Editing a nanobody against a PTS sugar transporter subunit IIA

The surface covered by this nanobody was a patch of helix, strand and loop on PTS sugar transporter subunit IIA from a Burkholderiaceae bacterium. The binder reached it mainly through CDR3, with some help from the framework. Every structure and binding effect here was computed, and none was measured.

Target sequence: MDQSLLGKQDVLLDLDCQDRQGMFEAVGRYCQEQRGIAADTVVKSLAARETLGSTGLGQGVAVPHARVSGLTEPVTLFVRPKTPIAFGAPDGNPVQSFFFLLAPLDANERHLQILADVAEQLSGSQFRTQLGVSTSKEEICHLFPTRGAGAGAGVRA

Starting nanobody: QVQLQESGGGLVQAGGSLRLSCAASGSIFSRNTMGWYRQAPGKQRELLASISSGGSTNYADSVKDRFTISRDNAKNTVYLQINSLKPEDTAVYYCNSIRRIRPPIGFDYWGQGTQVTVSS

Predicted starting complex, target first:
């Protein structure tokens, strides 16, 4: 059984937004619809985290993350806007692929390790190429590692 | 639940001083960079000062001559001494904490803020 960090509902392709604020608002609406968390709370938490330094990795990818009040379990979400967005990445390039991690307020290093593993995958040029050319949510879900899976057994959707 | 608590704000006349304090739980203090930010109505939150776990400090140019950040590791408390206050320093002042496990990955912690109001 294949287990991944993302279900199809956790992949937002061709998002129509012009900048970071618009993207965070769309993510906030997604979280409100899917998890019942106030959209404004999500937006404020993400924006506050970015004030401490951009979460862009360079080469068109970013890992936005924040602790969000009201969450009981982490939310992972992949976003690709229609047009790459200026995001303050260290190489000055706009970002086209975003992997979000939203975590409960009592989050710990285990939650950050998930994101560190994703960032390591995103550092690989072959992985970024495969991700960038993917046109389906199913394909994108399969590109990310299974989380918490033992040999031959998946642990979550 | 609040893991950072600011205090020491209030109303002060121009030219005056305040000392802001931020008490933190030990788990988000000892190895973390602590910082002070402020946000005036209608403005973006701005960095004022930060201090690393080792004591290295950084200041925004706008305040470097008037503000001093310090930390007391025994009390898990960070301070901001704010001198020669001007009406434009009126804002909510926030304490924050972050430990990055690898750049740019790390969770931020923020206090509720304390109001500083400077009358002319």
């Amino acid at each position: 059984m294949d287990q991944s960090l993302l279900g199809k509902q956790d992949v937002l392709l061709d998002l129509d937004c012009q900048d970071r604020q618009g993207m965070f608002e769309a993510v906030g609406r997604y979280c409100q619809e899917q998890r019942g968390i106030a959209a404004d709370t999500v937006v404020k938490s993400l924006a506050a985290r970015e004030t401490l330094g951009s979460t862009g990795l360079g080469q068109g990818v970013a890992v936005p993350h924040a602790r969000v009040s009201g969450l009981t379990e982490p939310v992972t979400l992949f976003v690709r806007p229609k047009t790459p967005i200026a995001f303050g990445a260290p190489d000055g390039n706009p970002v086209q692929s975003f992997f979000f991690l939203l975590a409960p307020l009592d989050a710990n290093e285990r939650h950050l390790q998930i994101l560190a593993d994703v960032a390591e995958q995103l550092s690989g040029s072959q992985f970024r190429t495969q991700l960038g050319v993917s046109t389906s949510k199913e394909e994108i879900c399969h590109l990310f590692p299974t989380r918490g899976a033992g040999a031959g057994a998946g642990v979550r959707a | 639940q609040v893991q950072l608590q600011e205090s020491g704000g209030g109303l002060v006349q121009a030219g005056g001083s305040l000392r802001l304090s931020c008490a933190a739980s030990g788990s988000i203090f000892s190895r973390n960079t602590m910082g002070w930010y402020r946000q005036a109505p209608g403005k973006q939150r701005e960095l004022l000062a930060s201090i690393s776990s080792g004591g290295s400090t950084n200041y925004a140019d706008s305040v470097k001559d008037r503000f001093t950040i310090s930390r007391d590791n025994a009390k898990n408390t960070v301070y901001l001494q704010i001198n020669s206050l001007k009406p434009e320093d009126t804002a909510v002042y926030y304490c924050n904490s972050i430990r990055r496990i690898r750049p740019p990955i790390g969770f931020d912690y923020w206090g509720q803020g304390t109001q500083v109001t400077v009358s002319s």

Numbering runs sequentially along each chain, not by an antibody scheme. Each step was compared with the parent sequence, meaning the best design up to that point, and all edited positions lay in CDR3.

Step 1 combined Arg100→Ser, Pro104→Tyr and Tyr109→Ile. Arg100 had hydrogen-bonded to the backbone of target Leu52, close to the like charge of target Arg49. Pro104 had rested on target Thr55 and Leu57, its backbone bonded to Arg49, and Tyr109 had leaned on target Arg67. Introduced together, the edits were a large predicted setback for binding and were dropped. No reliable pose emerged, so there were no new contacts to read and no single edit to blame.

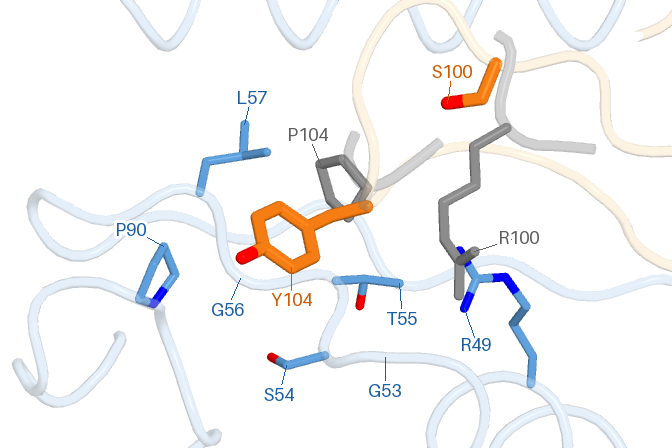
Pro104→Tyr and Arg100→Ser near target Arg49, Thr55 and Leu57, with old side chains gray, new ones orange and target residues blue. Dashes in these pictures mark polar contacts in a single prediction; a bond that most other predictions lack is treated as absent in the text.

Step 2 was Ile105→Trp, at a residue nestled among target His65, Leu112, Leu115 and Ala116. The variant was modelled as a far worse binder than the parent sequence and was discarded. Its position on the target was uncertain. An indole is probably too bulky for a hollow that fits isoleucine.

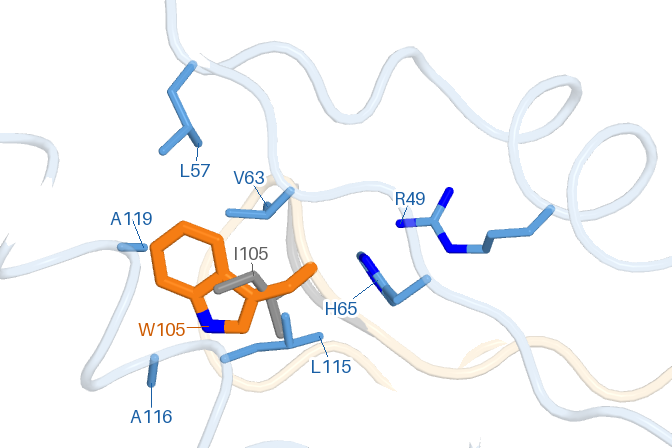
Ile105→Trp with target His65, Leu115 and Ala116.

Step 3 tried Pro104→Arg alone, replacing the ring that lay on target Thr55 and Leu57. This was predicted to raise binding, and the variant became the parent sequence. Arginine kept the backbone bond to target Arg49, touched Leu57 and Pro90, and hydrogen-bonded to the backbone of Ser54. That extra reach along the target's loop may explain the gain, which came even though binder Arg102 traded its salt bridge with target Glu120 for contact with Ala116.

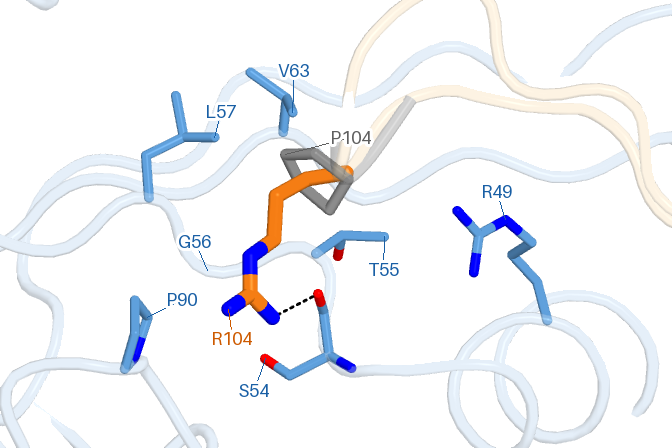
Pro104→Arg with target Ser54, Leu57 and Pro90.

Step 4 made Arg99→Lys, Ile101→Val and Arg104→Trp. Arg99 had formed a salt bridge with target Glu109, Ile101 had touched target Glu109 and Leu112, and Arg104 had held the loop around target Ser54. With these edits, computed binding appeared greatly diminished, and they were not kept. Lysine met Glu109 without a salt bridge, valine reached only Leu112, and tryptophan lost Ser54 and Pro90. The accumulated losses were a plausible cause, though they could not be separated.

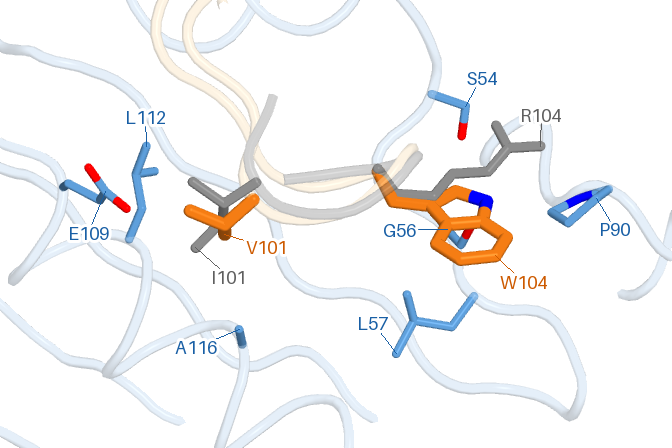
Arg104→Trp and Ile101→Val with target Leu57, Glu109 and Leu112.

Step 5 made Arg100→Tyr, Arg104→Pro and Phe107→Trp. Arg100 had sat by target Arg49 and Leu52, and Arg104 by target Ser54, Leu57 and Pro90. Phe107 had filled a pocket lined by target His65, Ala66, Arg67, Ala103, Ala107, His111 and Leu112. The set was a predicted improvement for binding and was carried forward. Tryptophan lost His111 but reached target Leu101 and Asn108, hydrogen-bonding to the latter's backbone. Tyr100 only grazed the target, Pro104 resumed its original contacts, and binder Arg102 regained target Glu120. A fuller pocket and relief from repulsion near Arg49 could both have helped, but neither was tested alone.

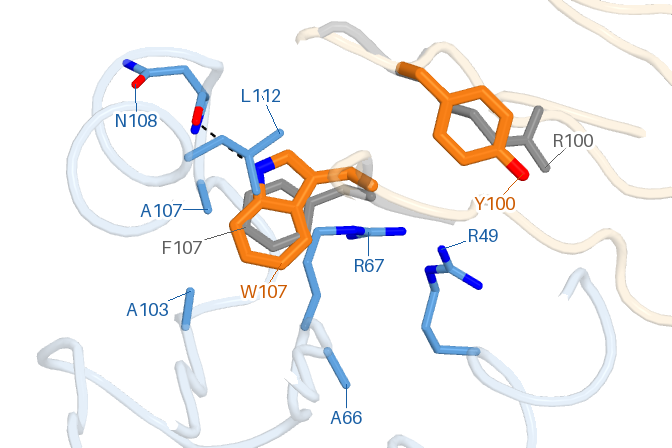
Phe107→Trp and Arg100→Tyr with target Arg49, Arg67, Asn108 and Leu112.

Step 6 was Gly106→Leu, where the glycine backbone had bonded to target His65. The variant was computed to be a worse binder, so glycine stayed. Leucine kept that bond and touched target Arg49, but binder Tyr37 and Asn96 lost contact with target Leu52. Making room for a side chain may have shifted the framework away.

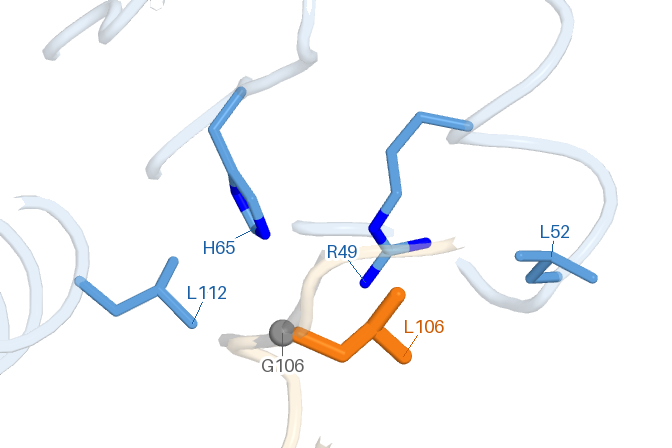
Gly106→Leu with target Arg49, Leu52 and His65.

Step 7 was Pro103→Gly, at a residue with no lasting target contact. It was predicted to leave binding about intact, and the parent sequence was retained. Glycine made no steady contact either, suggesting that the loop did not depend much on this proline's rigidity.

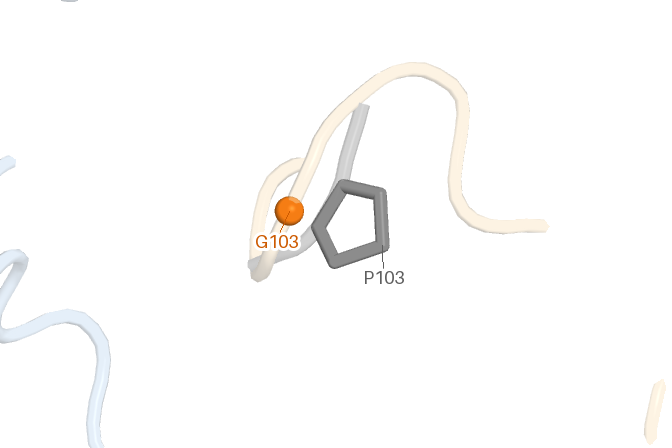
Pro103→Gly, with no target residue near enough to draw.

Step 8 was Asp108→Glu. The aspartate had lain against target Arg49 and Leu52, its backbone bonded to target Arg67. With glutamate, modelled binding appeared diminished, and the edit was dropped. Yet it kept those contacts and added a salt bridge to Arg49 and a hydrogen bond to the Arg67 backbone. The contacts did not explain the loss.

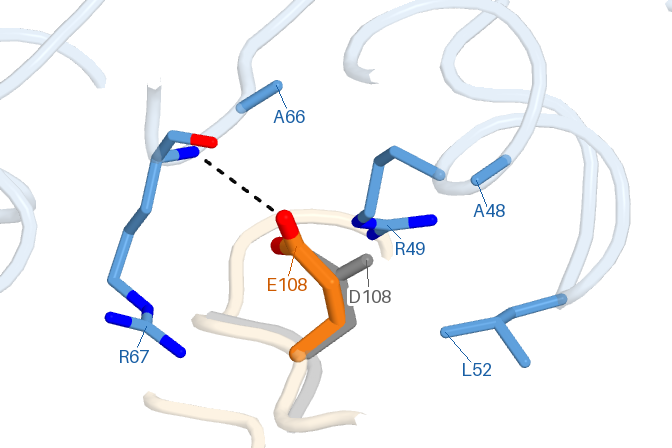
Asp108→Glu with target Arg49, Leu52 and Arg67.

Step 9 combined Tyr100→Ser, Arg102→Ser and Pro104→Tyr. Tyr100 had brushed target Arg49 and Leu52, and Pro104 had covered target Thr55 and Leu57. Arg102 had bonded to the backbone of target Ala116, touched Ala119 and paired with Glu120. The combination was a predicted setback and was set aside. Neither serine held the target, while Tyr104 exchanged Thr55 for Pro90. Losing Arg102's grip on the helix was a reasonable suspect, though the framework also lost target Thr51 and Leu52.

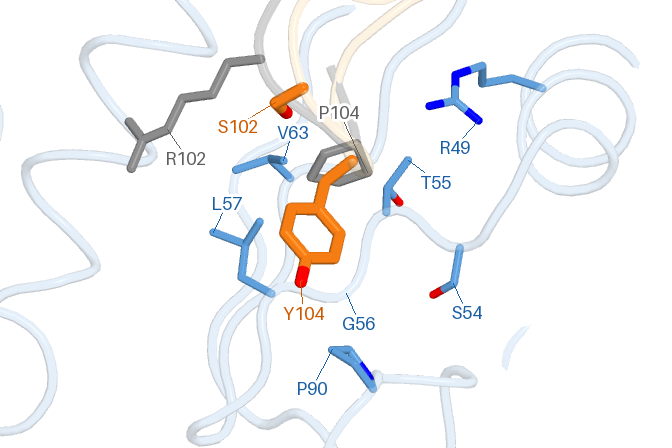
Pro104→Tyr and Arg102→Ser with target Thr55, Leu57 and Pro90.

Step 10 made Ile101→Ser, Asp108→Phe and Tyr109→Asp. Ile101 had touched target Glu109 and Leu112, while Asp108 and Tyr109 had lain along the patch formed by target Arg49, Leu52 and Arg67. The variant was predicted to bind far worse than the parent sequence and was rejected. The model found no dependable placement, perhaps because separate parts of the interface were disturbed at once.

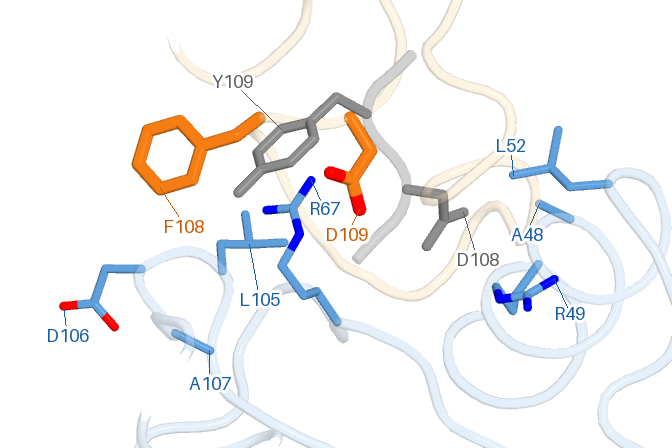
Asp108→Phe and Tyr109→Asp overlaid on the parent's pose, with target Arg49, Leu52 and Arg67.

Step 11 made Tyr100→Phe, Asp108→Lys and Tyr109→Asp, replacing a light touch on target Arg49 and Leu52 and the pair of residues that met target Arg67. These edits were expected to lower binding sharply and were not adopted. Phe100 skimmed Arg49 and Asp109 formed a salt bridge with Arg67, but Lys108 lost the backbone bond to Arg67. Lysine also brought positive charge against Arg49, a likely but unisolated penalty.

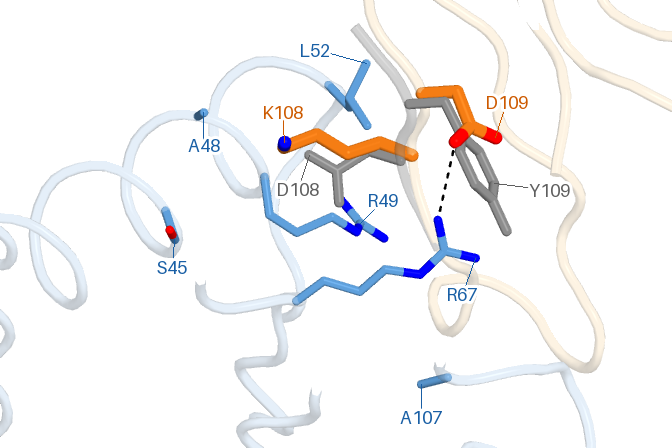
Asp108→Lys and Tyr109→Asp with target Ala48, Arg49 and Arg67.

Step 12 was Pro104→Gln, again at the residue resting on target Thr55 and Leu57. Computed binding appeared diminished, so proline remained. Glutamine reproduced proline's contacts, while binder Ile105 lost target Ala116. It may have surrendered proline's rigidity without gaining the bond to target Ser54 that arginine had made.

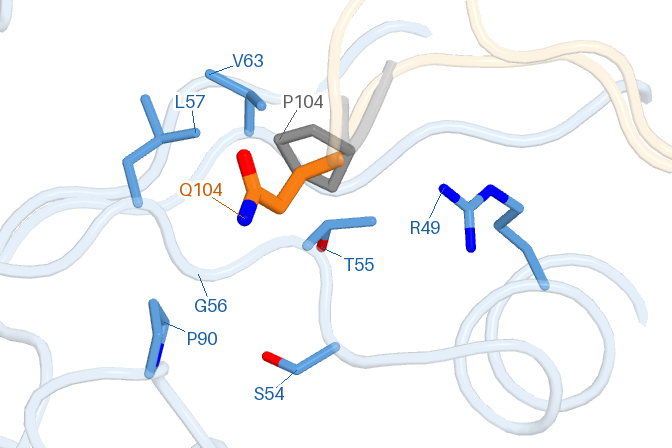
Pro104→Gln with target Arg49, Thr55 and Leu57.

Step 13 was Tyr109→Glu, replacing the ring that leaned on target Arg67. This was a predicted setback for binding and was dropped, although the glutamate formed a salt bridge with Arg67. An aromatic face may suit this arginine better than a charge pair that has to compete with water.

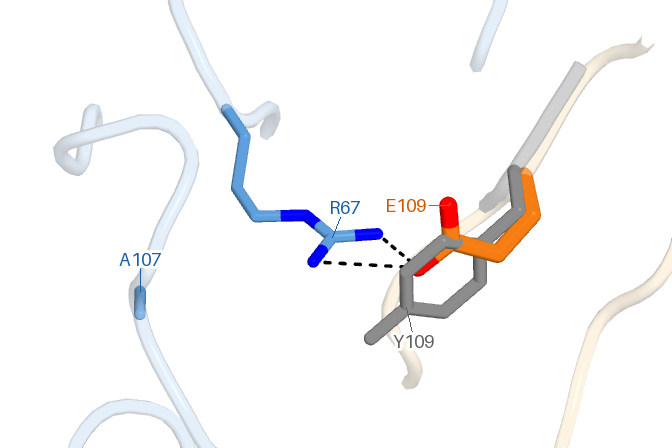
Tyr109→Glu with target Arg67 and Ala107.

Step 14 combined Arg102→Lys, Trp107→Arg and Asp108→Glu. Arg102 had gripped the helix at target Glu120, Trp107 had filled the pocket by target His65, and Asp108 had met target Arg49, Leu52 and Arg67. The variant was modelled as a far worse binder and was discarded. The pose shifted, Lys102 lost steady contact, and Glu108 hardly reached the target. Arg107 paired with target Glu109 and touched Leu112 but left most of the pocket, which probably contributed.

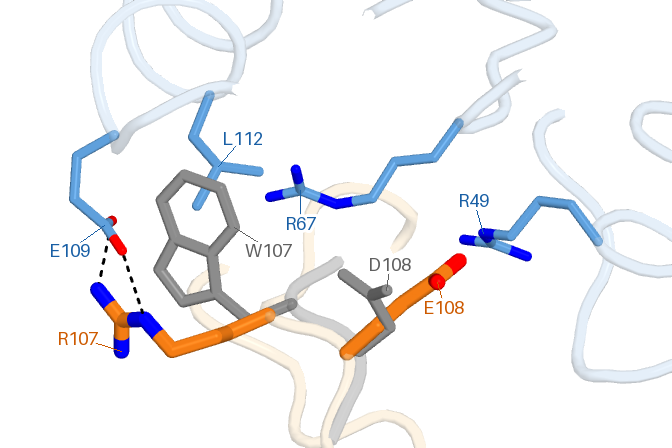
Trp107→Arg and Asp108→Glu with target Arg49, Arg67, Glu109 and Leu112, the old binder overlaid on the new pose.

Step 15 was Ile98→His, where isoleucine had touched target Arg49 and Leu52. It was predicted to raise binding and entered the parent sequence. Histidine touched only Leu52, and binder Asn96 lost its contact with that residue. A flat, more polar ring may suit this spot, but the contacts gave no clear reason.

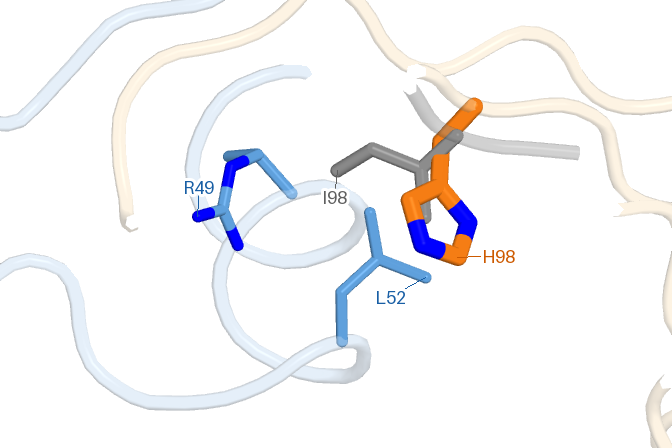
Ile98→His with target Arg49 and Leu52.

Step 16 was Tyr100→Ile, at the residue that just grazed target Arg49 and Leu52. With it, predicted binding appeared greatly diminished, and tyrosine stayed. Isoleucine made no steady contact, binder Trp107 lost its bond to target Asn108, and binder Asp108 and Tyr37 lost target Arg49 and Leu52, respectively. A β-branched residue here may have distorted the loop.

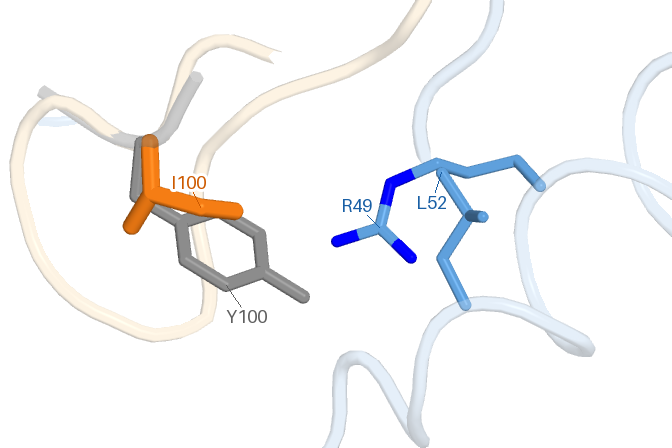
Tyr100→Ile with target Arg49 and Leu52.

The best design overall came from step 15 and differed from the start by Ile98→His, Arg100→Tyr and Phe107→Trp. It was predicted to bind far better than the starting nanobody, with a confidently modelled interface.

Final nanobody: QVQLQESGGGLVQAGGSLRLSCAASGSIFSRNTMGWYRQAPGKQRELLASISSGGSTNYADSVKDRFTISRDNAKNTVYLQINSLKPEDTAVYYCNSHRYIRPPIGWDYWGQGTQVTVSS

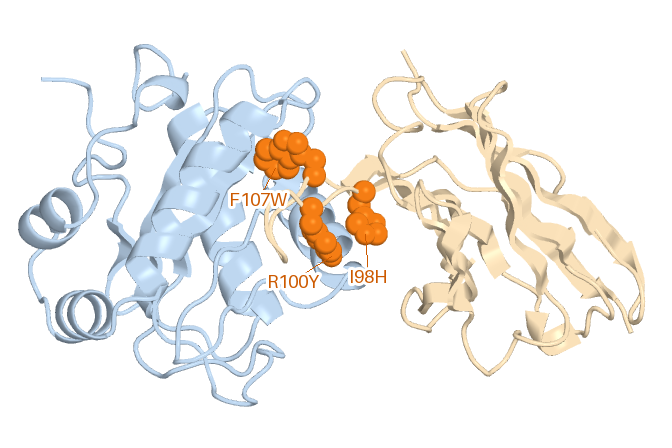
The final complex, with the target pale blue, the binder pale orange and side chains differing from the start as orange spheres.

For this target, the predictions favored a CDR3 with isoleucine at 105 against target Leu112 and Leu115, glycine at 106, and a large aromatic at 107 in the pocket by target His65. Binder Arg99 and Arg102 paired with target Glu109 and Glu120, and Ile101 covered Leu112, though these were only edited in combinations. Binder His98, Asp108, Tyr37 and Trp110 surrounded target Leu52, and Tyr109 suited target Arg67. Position 104 took proline or arginine, with arginine ahead in the only direct comparison, while 103 tolerated glycine. The predictions argued against tryptophan at 105, leucine at 106, glutamine at 104, isoleucine in place of the lightly engaged Tyr100, and glutamate at 108 or 109, even where it added a salt bridge.